Biochemist: This site on a bacterial asparaginase mixes greasy side chains with charged groups and polar backbone. How can a 94-residue minibinder cover the greasy parts without leaving the polar ones short of hydrogen bonds?

The target sequence is: MLSTFARIGRSQPSARAEAKPGRNDHVTTSSSLPLIAVIATGGTIASTTTASGATTPSLGADALLEGTAAQGAQLRAVNLMAVDSSSLTLADMQSISDEVRRQVEDDEVSAVIVLHGTDSMEETSLLTDLQLESDKPVVFTGSQFTAESESPDGPANVAAALAAALDPENRGRGVLVAFGGRLLKAWGLTKASADRADAFRSVTDKPARRLHLPAPVAGMRVDTVAVSPGADATHLHASLEAGVQGIVLVGLGSGNASQSVVSAAWECQASDIPLVVSSRVPFGVLKASYGGGGGGHDLAVVGAIHAAVLRAGQARILLAALIANEATPEEIAAAFAAE

The starting binder is: GFELTEEDEEEIEEIIEEEVEEHPDDLTAMFLGTAFGVLEFLFKKMEEQEEEEADKGEPAEKKGKKSIQTVRLSLEIERKDGEVEVKYSIEDLS

The predicted pose of the binder on its target:
């Protein structure tokens, strides 16, 4: 269905009038406006309440007094899926990355926005970034709060994503996340707050890395195993018995674990199962201790790879992508290094 | 596929009028608010249509089958000499 609506802005109470182009040499048909693809995946901001009640942030005030100012775009709304981000599988995340690729390969598309739930936004955005072969802006966003809450954040986040997608300065920056007044790169992203609008942070101040790992991850199994102080190897053994292709160990401090877990990590090496060690500590660069004799040193000795930056969710995605791309142990170690 | 009723089109026009009035001095905020409001409405209608199809008791093959609805919103907002003109169109590409 095609609909056209035009309104002349003076308070004329008469019947609606057809729009008149304000700038003939800059008046565009819909085919010459920038086209932004907007992919819905779930955790949408859709509601029975209109968006008119929410404050849309001003990205700039136009000088209004004389002359002509214009804004225009085409938005391709793509209803890809409706899956809570806490339920997304690697196959679902791969489908999202594939749709982003399809859209950026369309010469008519100038940029892509992905509407995504917050629980796994850091995972899907990283996978998409690892597989992106375009300099077109790709921006993830969503909402921390529902439209029915006292302070809905969806309108502001989507407005920021639209502004970022239209900004030519964002070309070639890889996948970005527009959320809570921040514009962050996918690499090293973490959801750091369960109850604040500015929910996401970069884990470190170091520059984001860009890697290219295009092979699909659908159908892979890479487990995350979190350990308590003094933990035994029960959960690591359960993952090995489940037939994992790789494991991310969520250690303590800079990537420490008990001697029982260190002993079980030897079994990963013996089975040719990559083991990456990250940490439950949310921020900062992680370094294995070599001088203090901590568990992190012992993990490295038995062949575990320490993640310098990525935390559990993103480490799992990167490891899956590396395995899918047939990375050697040396390539895996280099990918997880700080630099 | 995707269809808008006359009531739906009236609701879209109300969204546009509200956003124009909410941001009378900021063309960028007016544009972004309108784009968000109409886009949100379109995704809501797409989800409602999918729910209606699911409620009809589809075969198991259809339950796993993805139907990708795709709609294009074209939106232009221009201010000339203090007057605001809005042009939009909605096209089903599914």
């Amino acid at each position: 269905m095609l609909s056209t609506f035009a309104r002349i802005g003076r308070s004329q109470p008469s019947a609606r009038a057809e729009a008149k182009p304000g700038r003939n040499d800059h008046v565009t048909t819909s085919s010459s406006l920038p086209l932004i693809a907007v992919i819905a995946t779930g955790g949408t901001i859709a509601s029975t309440t209109t968006a008119s009640g929410a404050t849309t942030p001003s990205l700039g005030a136009d000088a209004l007094l004389e002359g002509t100012a214009a804004q225009g775009a085409q938005l391709r709304a793509v209803n890809l899926m409706a899956v809570d981000s806490s339920s997304l599988t690697l196959a679902d995340m791969q489908s999202i990355s594939d749709e982003v690729r399809r859209q950026v390969e369309d010469d008519e598309v100038s940029a892509v926005i992905v509407l995504h739930g917050t629980d796994s936004m850091e995972e899907t955005s990283l996978l998409t970034d690892l597989q992106l072969e375009s300099d077109k802006p790709v921006v993830f966003t969503g909402s921390q709060f529902t439209a029915e809450s006292e302070s809905p954040d969806g309108p502001a986040n989507v407005a920021a994503a639209l502004a970022a997608a239209l900004d030519p300065e964002n070309r070639g920056r890889g996948v970005l996340v527009a959320f809570g007044g921040r514009l962050l790169k996918a690499w090293g992203l973490t959801k750091a707050s369960a109850d604040r609008a500015d929910a996401f942070r970069s884990v470190t101040d170091k520059p984001a890395r860009r890697l290219h790992l295009p092979a699909p991850v659908a159908g892979m199994r890479v487990d995350t195993v979190a350990v308590s102080p003094g933990a035994d190897a029960t959960h690591l053994h359960a993952s090995l018995e489940a037939g994992v292709q790789g494991i991310v160990l969520v250690g303590l401090g800079s990537g420490n674990a008990s001697q029982s877990v260190v002993s079980a990590a030897w079994e990963c090496q013996a089975s040719d199962i990559p083991l990456v060690v990250s940490s439950r500590v949310p921020f900062g660069v992680l370094k294995a201790s070599y001088g203090g004799g901590g568990g992190g040193h012992d993990l490295a000795v038995v062949g575990a790879i320490h993640a310098a930056v990525l935390r559990a969710g993103q480490a799992r995605i990167l490891l899956a992508a590396l395995i899918a791309n047939e990375a050697t142990p040396e390539e895996i170690a280099a990918a997880f290094a700080a630099e | 596929g995707f269809e808008l009723t006359e009531e739906d089109e009236e609701e879209i026009e109300e969204i546009i009028e509200e956003e124009v009035e909410e941001h009378p001095d900021d063309l960028t905020a007016m544009f972004l608010g309108t784009a968000f409001g109409v886009l949100e409405f379109l995704f809501k209608k797409m989800e409602e249509q999918e729910e209606e199809e699911a409620d009809k008791g589809e075969p198991a093959e259809k339950k796993g089958k993805k139907s990708i609805q795709t709609v294009r919103l074209s939106l232009e907002i221009e201010r000339k000499d203090g007057e605001v003109e809005v042009k939009y169109s909605i096209e089903d590409l599914s």

Structural biologist: All the structures and binding effects we discuss are computed, with none measured. Each mutant is compared with the template, the best design up to that point.

Biochemist: Binder F31 lies against target Q71, G72 and A73, F43 against target V38, A40, A77, N79 and L115, and R79 pairs its backbone with target A69. Do F31Y, F43L and R79H together push affinity up or down?

Structural biologist: Far down, by prediction, so the template stays. No reliable bound arrangement emerges, and I can't single out one replacement.

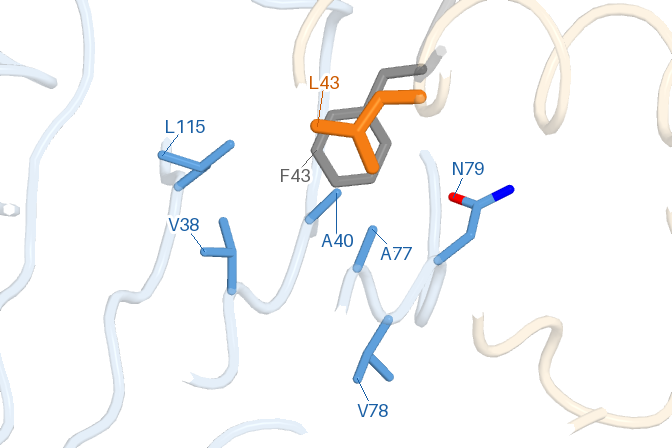
F43L with target V38, A40, A77, N79 and L115, showing the old side chain in gray, the new in orange and target residues in blue. Here and below, any dashes link polar atoms that lie close in one sampled model; the text follows the consensus of the predictions, so the two can differ.

Biochemist: Does F43Q alone, at that same largely nonpolar patch, improve binding?

Structural biologist: No, predicted binding is far worse. The binder shifts, and glutamine meets target T44 and I45 and hydrogen-bonds to N79. An amide probably can't replace the ring's hydrophobic burial.

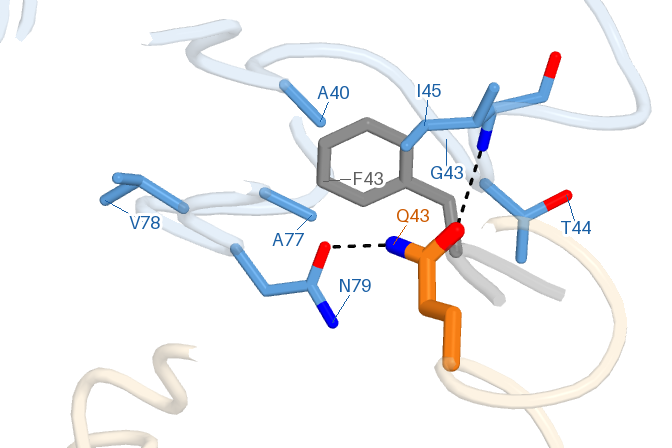
F43Q with target A40, T44, I45, A77 and N79.

Biochemist: Binder G33 grazes target T56. What is the effect of G33S?

Structural biologist: None, as modelled. Serine brushes target A51 in a shifted pose, apparently too lightly to matter.

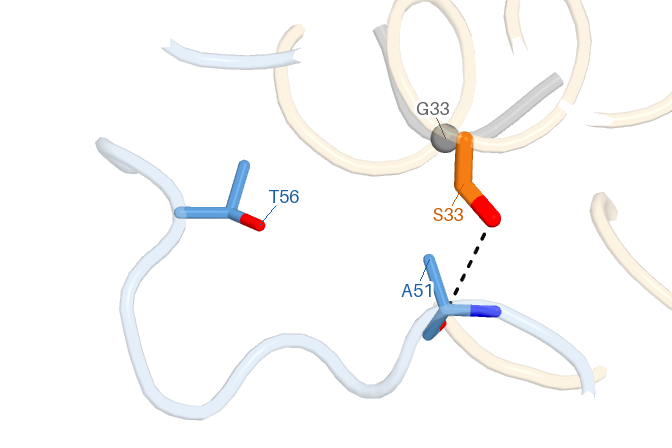
G33S beside target A51 and T56.

Biochemist: D26, in a binder loop, hydrogen-bonds to target S58. What happens if we go with D26N?

Structural biologist: Predicted binding is roughly unchanged. The binder moves and asparagine finds no lasting partner, suggesting that bond is dispensable.

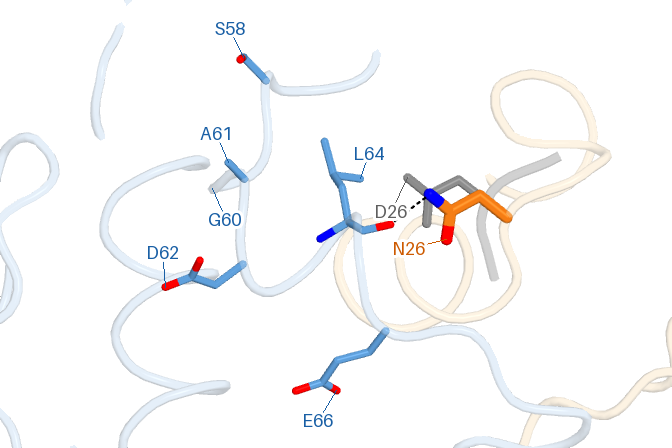
D26N near target S58, D62 and E66.

Biochemist: Binder L32 contacts target L59, A159 and L162, E18 skims target S52, and E17 has no regular partner. Would E17Y, E18D and L32W compromise the hold?

Structural biologist: Unlikely; the computed hold stays about the same. Y17 and D18 make no lasting contact, while W32 meets target L162 and L166 as the pose adjusts. The larger ring may simply trade one contact for another.

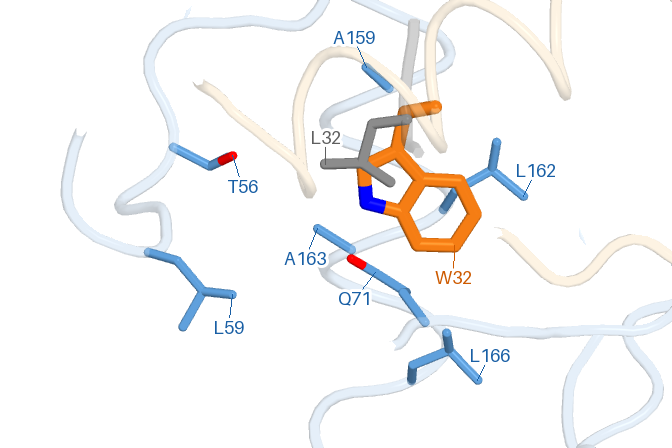
L32W among target L59, A159, L162 and L166.

Biochemist: E9, in the binder's first helix, hydrogen-bonds to target S3. Which direction does binding take with E9W?

Structural biologist: Upward: predicted binding improves, and this becomes the template. Tryptophan rests against target R10, and the binder resettles with its Y88 on target I8, G9 and R10. Aromatic rings pack well against arginine, which may explain the gain, along with the rearrangement.

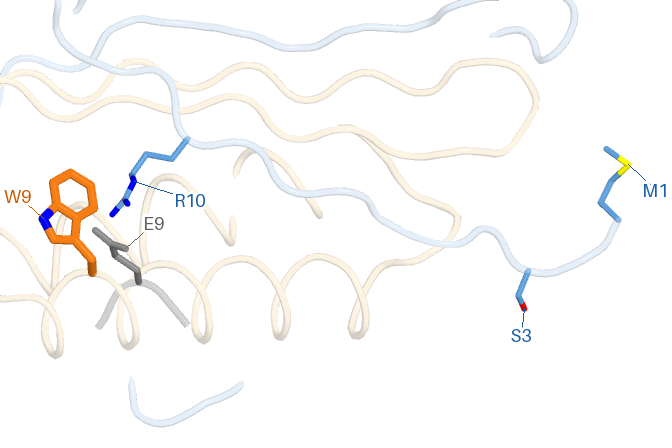
E9W with target M1, S3 and R10.

Biochemist: I77, in the binder's first strand, shares a backbone hydrogen bond with target Q71. Does I77V move affinity up or down?

Structural biologist: Neither, the prediction suggests. Valine keeps that bond and, being beta-branched too, probably suits the strand equally well.

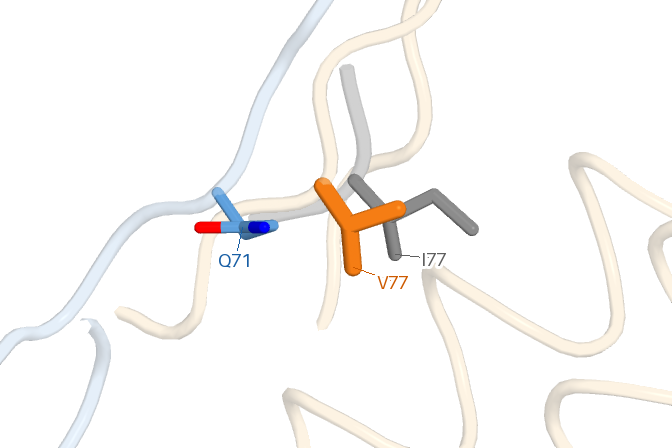
I77V beside target Q71.

Biochemist: Binder E13 now grazes target I8 and R10, E76 skims target V27, L33, Q71 and G72, and E22 lacks a stable contact. Do E13D, E22L and E76Q improve binding?

Structural biologist: No, they're predicted to be roughly neutral, and aren't kept. D13 forms a salt bridge with target R10, L22 brushes target G53, and Q76 still makes only glancing contacts. The cost of taking water from the charges may offset the bridge.

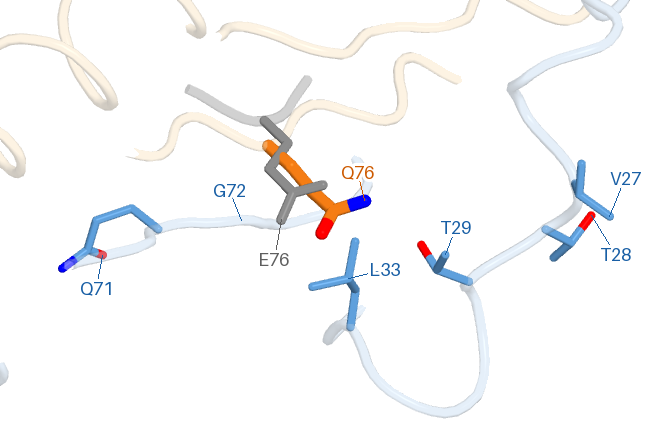
E76Q with target V27, T29, L33, Q71 and G72.

Biochemist: L27, in the binder's second helix, sits against target A69, A70 and Q71. A verdict on the effect of L27S?

Structural biologist: Decline, in predicted binding. Serine retains only target Q71, the pose changes, and binder R79 and V86 lose backbone bonds to target A69 and R7. Leucine's bulk may help hold the paired strands in place.

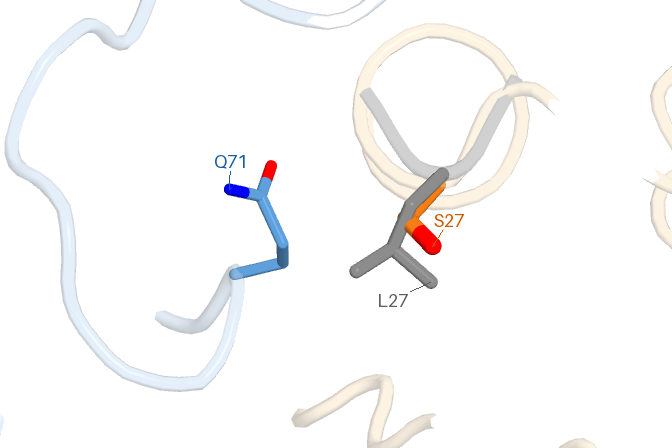
L27S near target Q71, with the old binder superimposed on the new pose.

Biochemist: Further along that helix, F36 contacts target S47, G154, P155 and V158. What happens with F36V?

Structural biologist: Modelled binding improves, so V36 joins W9 in the template. Valine fits against target P155, V158 and A159, and binder L32 exchanges target A159 for A163. A compact nonpolar group seems to suit this target helix better than the ring does.

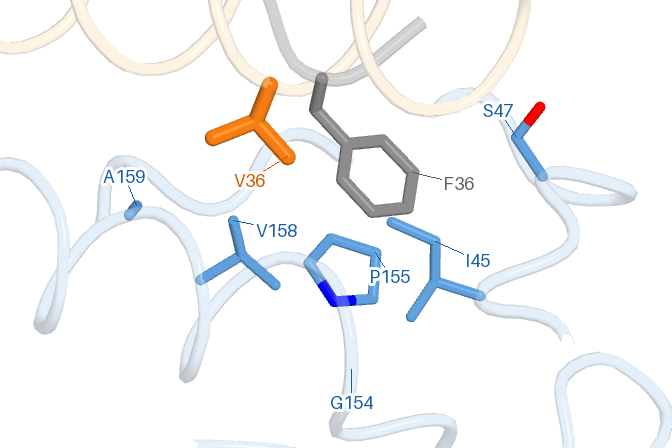
F36V with target S47, G154, P155, V158 and A159.

Biochemist: Binder loop residue L4 leans on target Q12 and hydrogen-bonds to it through the backbone. Would L4M loosen the hold?

Structural biologist: Probably not; the expected hold is similar. Methionine has no persistent contact, but the binder shifts and gains others, including its F31 against target L166, which may compensate.

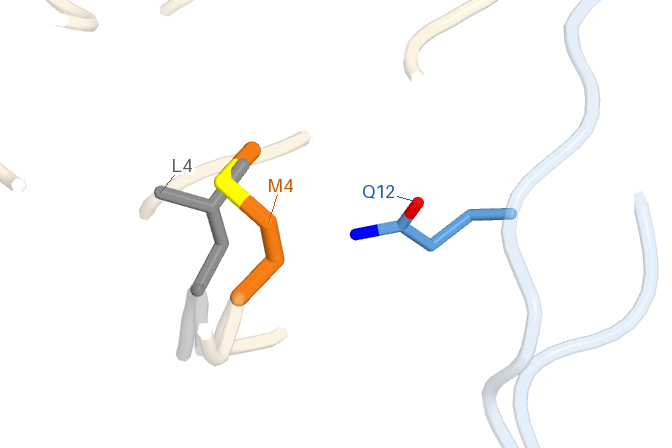
L4M near target Q12.

Biochemist: E50, in the binder's second helix, hydrogen-bonds to target N79. Which way does binding go with E50Q?

Structural biologist: No real change is predicted. The pose moves and glutamine only just reaches target N79, so that bond probably contributes little.

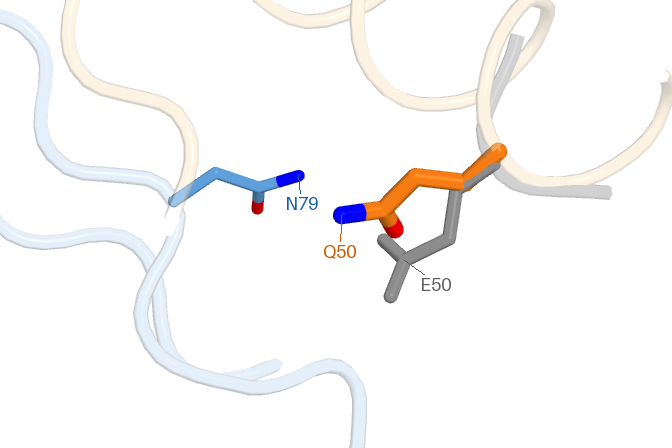
E50Q beside target N79.

Biochemist: Binder E22 grazes target S52, E47 skims target T44, N79 and A82, and R72 lies on target Q74. Do E22L, E47L and R72L raise or lower affinity?

Structural biologist: They raise predicted affinity, and all three enter the template. L22 settles on target G53, L47 remains marginal, and L72 spans target Q74 and R76. Binder R72 is near target R76 in the starting design, so relief of charge repulsion may help, but no mutant isolates it. E22L also appears in an earlier neutral combination.

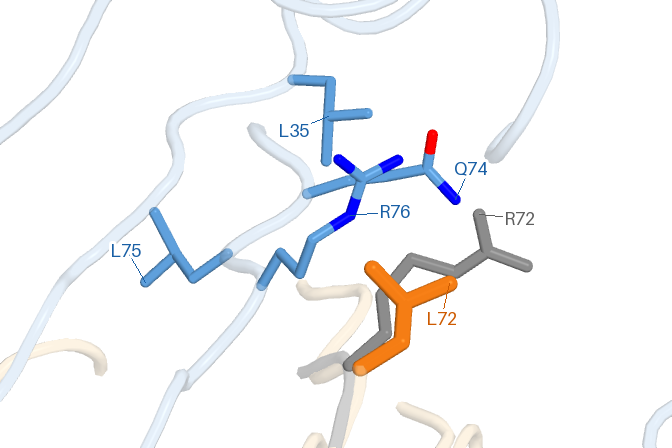
R72L with target L35, Q74, L75 and R76.

Biochemist: K87, in the binder's second strand, touches target V27. Does K87R improve binding?

Structural biologist: No, it's computed to be about neutral. Arginine keeps the charge but only brushes target V27, suggesting that contact matters little.

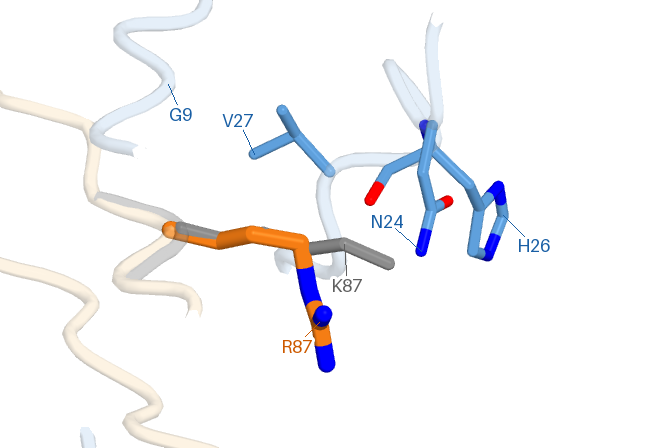
K87R near target G9, N24, H26 and V27.

Biochemist: Binder F31 still covers target Q71, G72 and A73. How would you sum up F31A?

Structural biologist: A predicted decline. Alanine scarcely reaches target Q71, and the shifted binder loses contacts with target T56, S58 and A77. Glycine leaves the target backbone exposed, and a broad ring probably covers it as a methyl group can't.

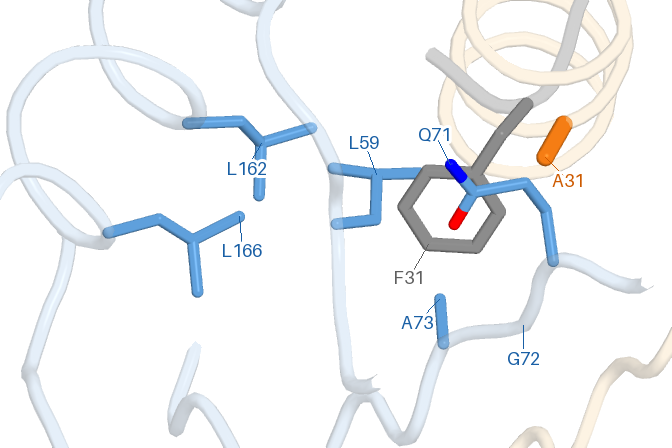
F31A with target Q71, G72, A73, L162 and L166.

Biochemist: I16, in the binder's first helix, rests on target I8. What happens with I16M?

Structural biologist: Very little, in predicted binding. Methionine meets target F5 instead as the pose shifts, plausibly an even exchange of hydrophobic contacts.

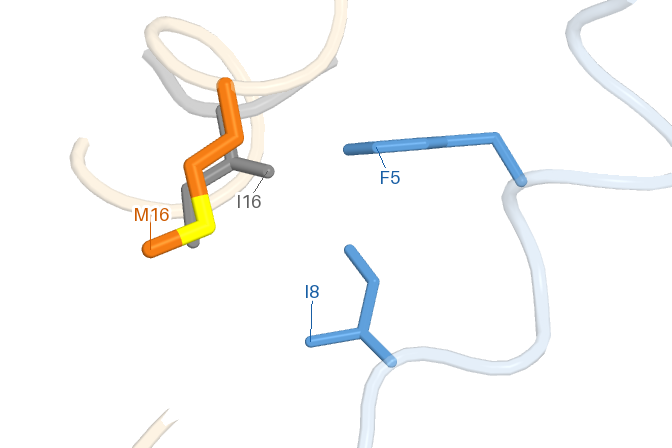
I16M with target F5 and I8.

Biochemist: Which design comes out best overall?

Structural biologist: The one carrying E9W, E22L, F36V, E47L and R72L. It is predicted to bind far better than the start, with a confidently modelled interface.

Its sequence is: GFELTEEDWEEIEEIIEEEVELHPDDLTAMFLGTAVGVLEFLFKKMLEQEEEEADKGEPAEKKGKKSIQTVLLSLEIERKDGEVEVKYSIEDLS

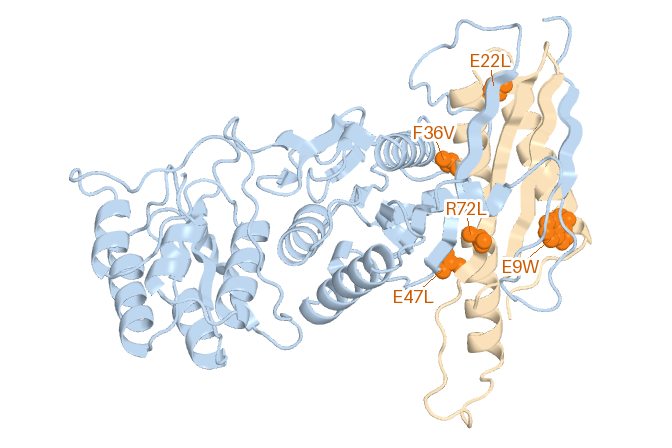
The final complex, with the target pale blue, the binder pale orange and side chains that differ from the start as orange spheres.

Biochemist: So what does this target want from a binder?

Structural biologist: The predictions favor paired strands backed by a hydrophobic helix. Binder residues 69 to 79 run antiparallel to the target stretch from N79 to A69, while binder V84, V86 and Y88 pair with the target backbone from F5 to S11.

On the binder's second helix, they favor phenylalanine at 43 for the patch around target V38 and L115, leucine at 27 and phenylalanine at 31 over the target strand, and compact valine at 36 against the target helix. Tryptophan at binder position 9 suits target R10, and leucines at binder positions 22, 47 and 72 are favored as a set.

Conservative replacements and changes to peripheral hydrogen bonds make little predicted difference. What the predictions argue against is a polar side chain at binder position 43, a small polar one at 27, or removing the ring at 31.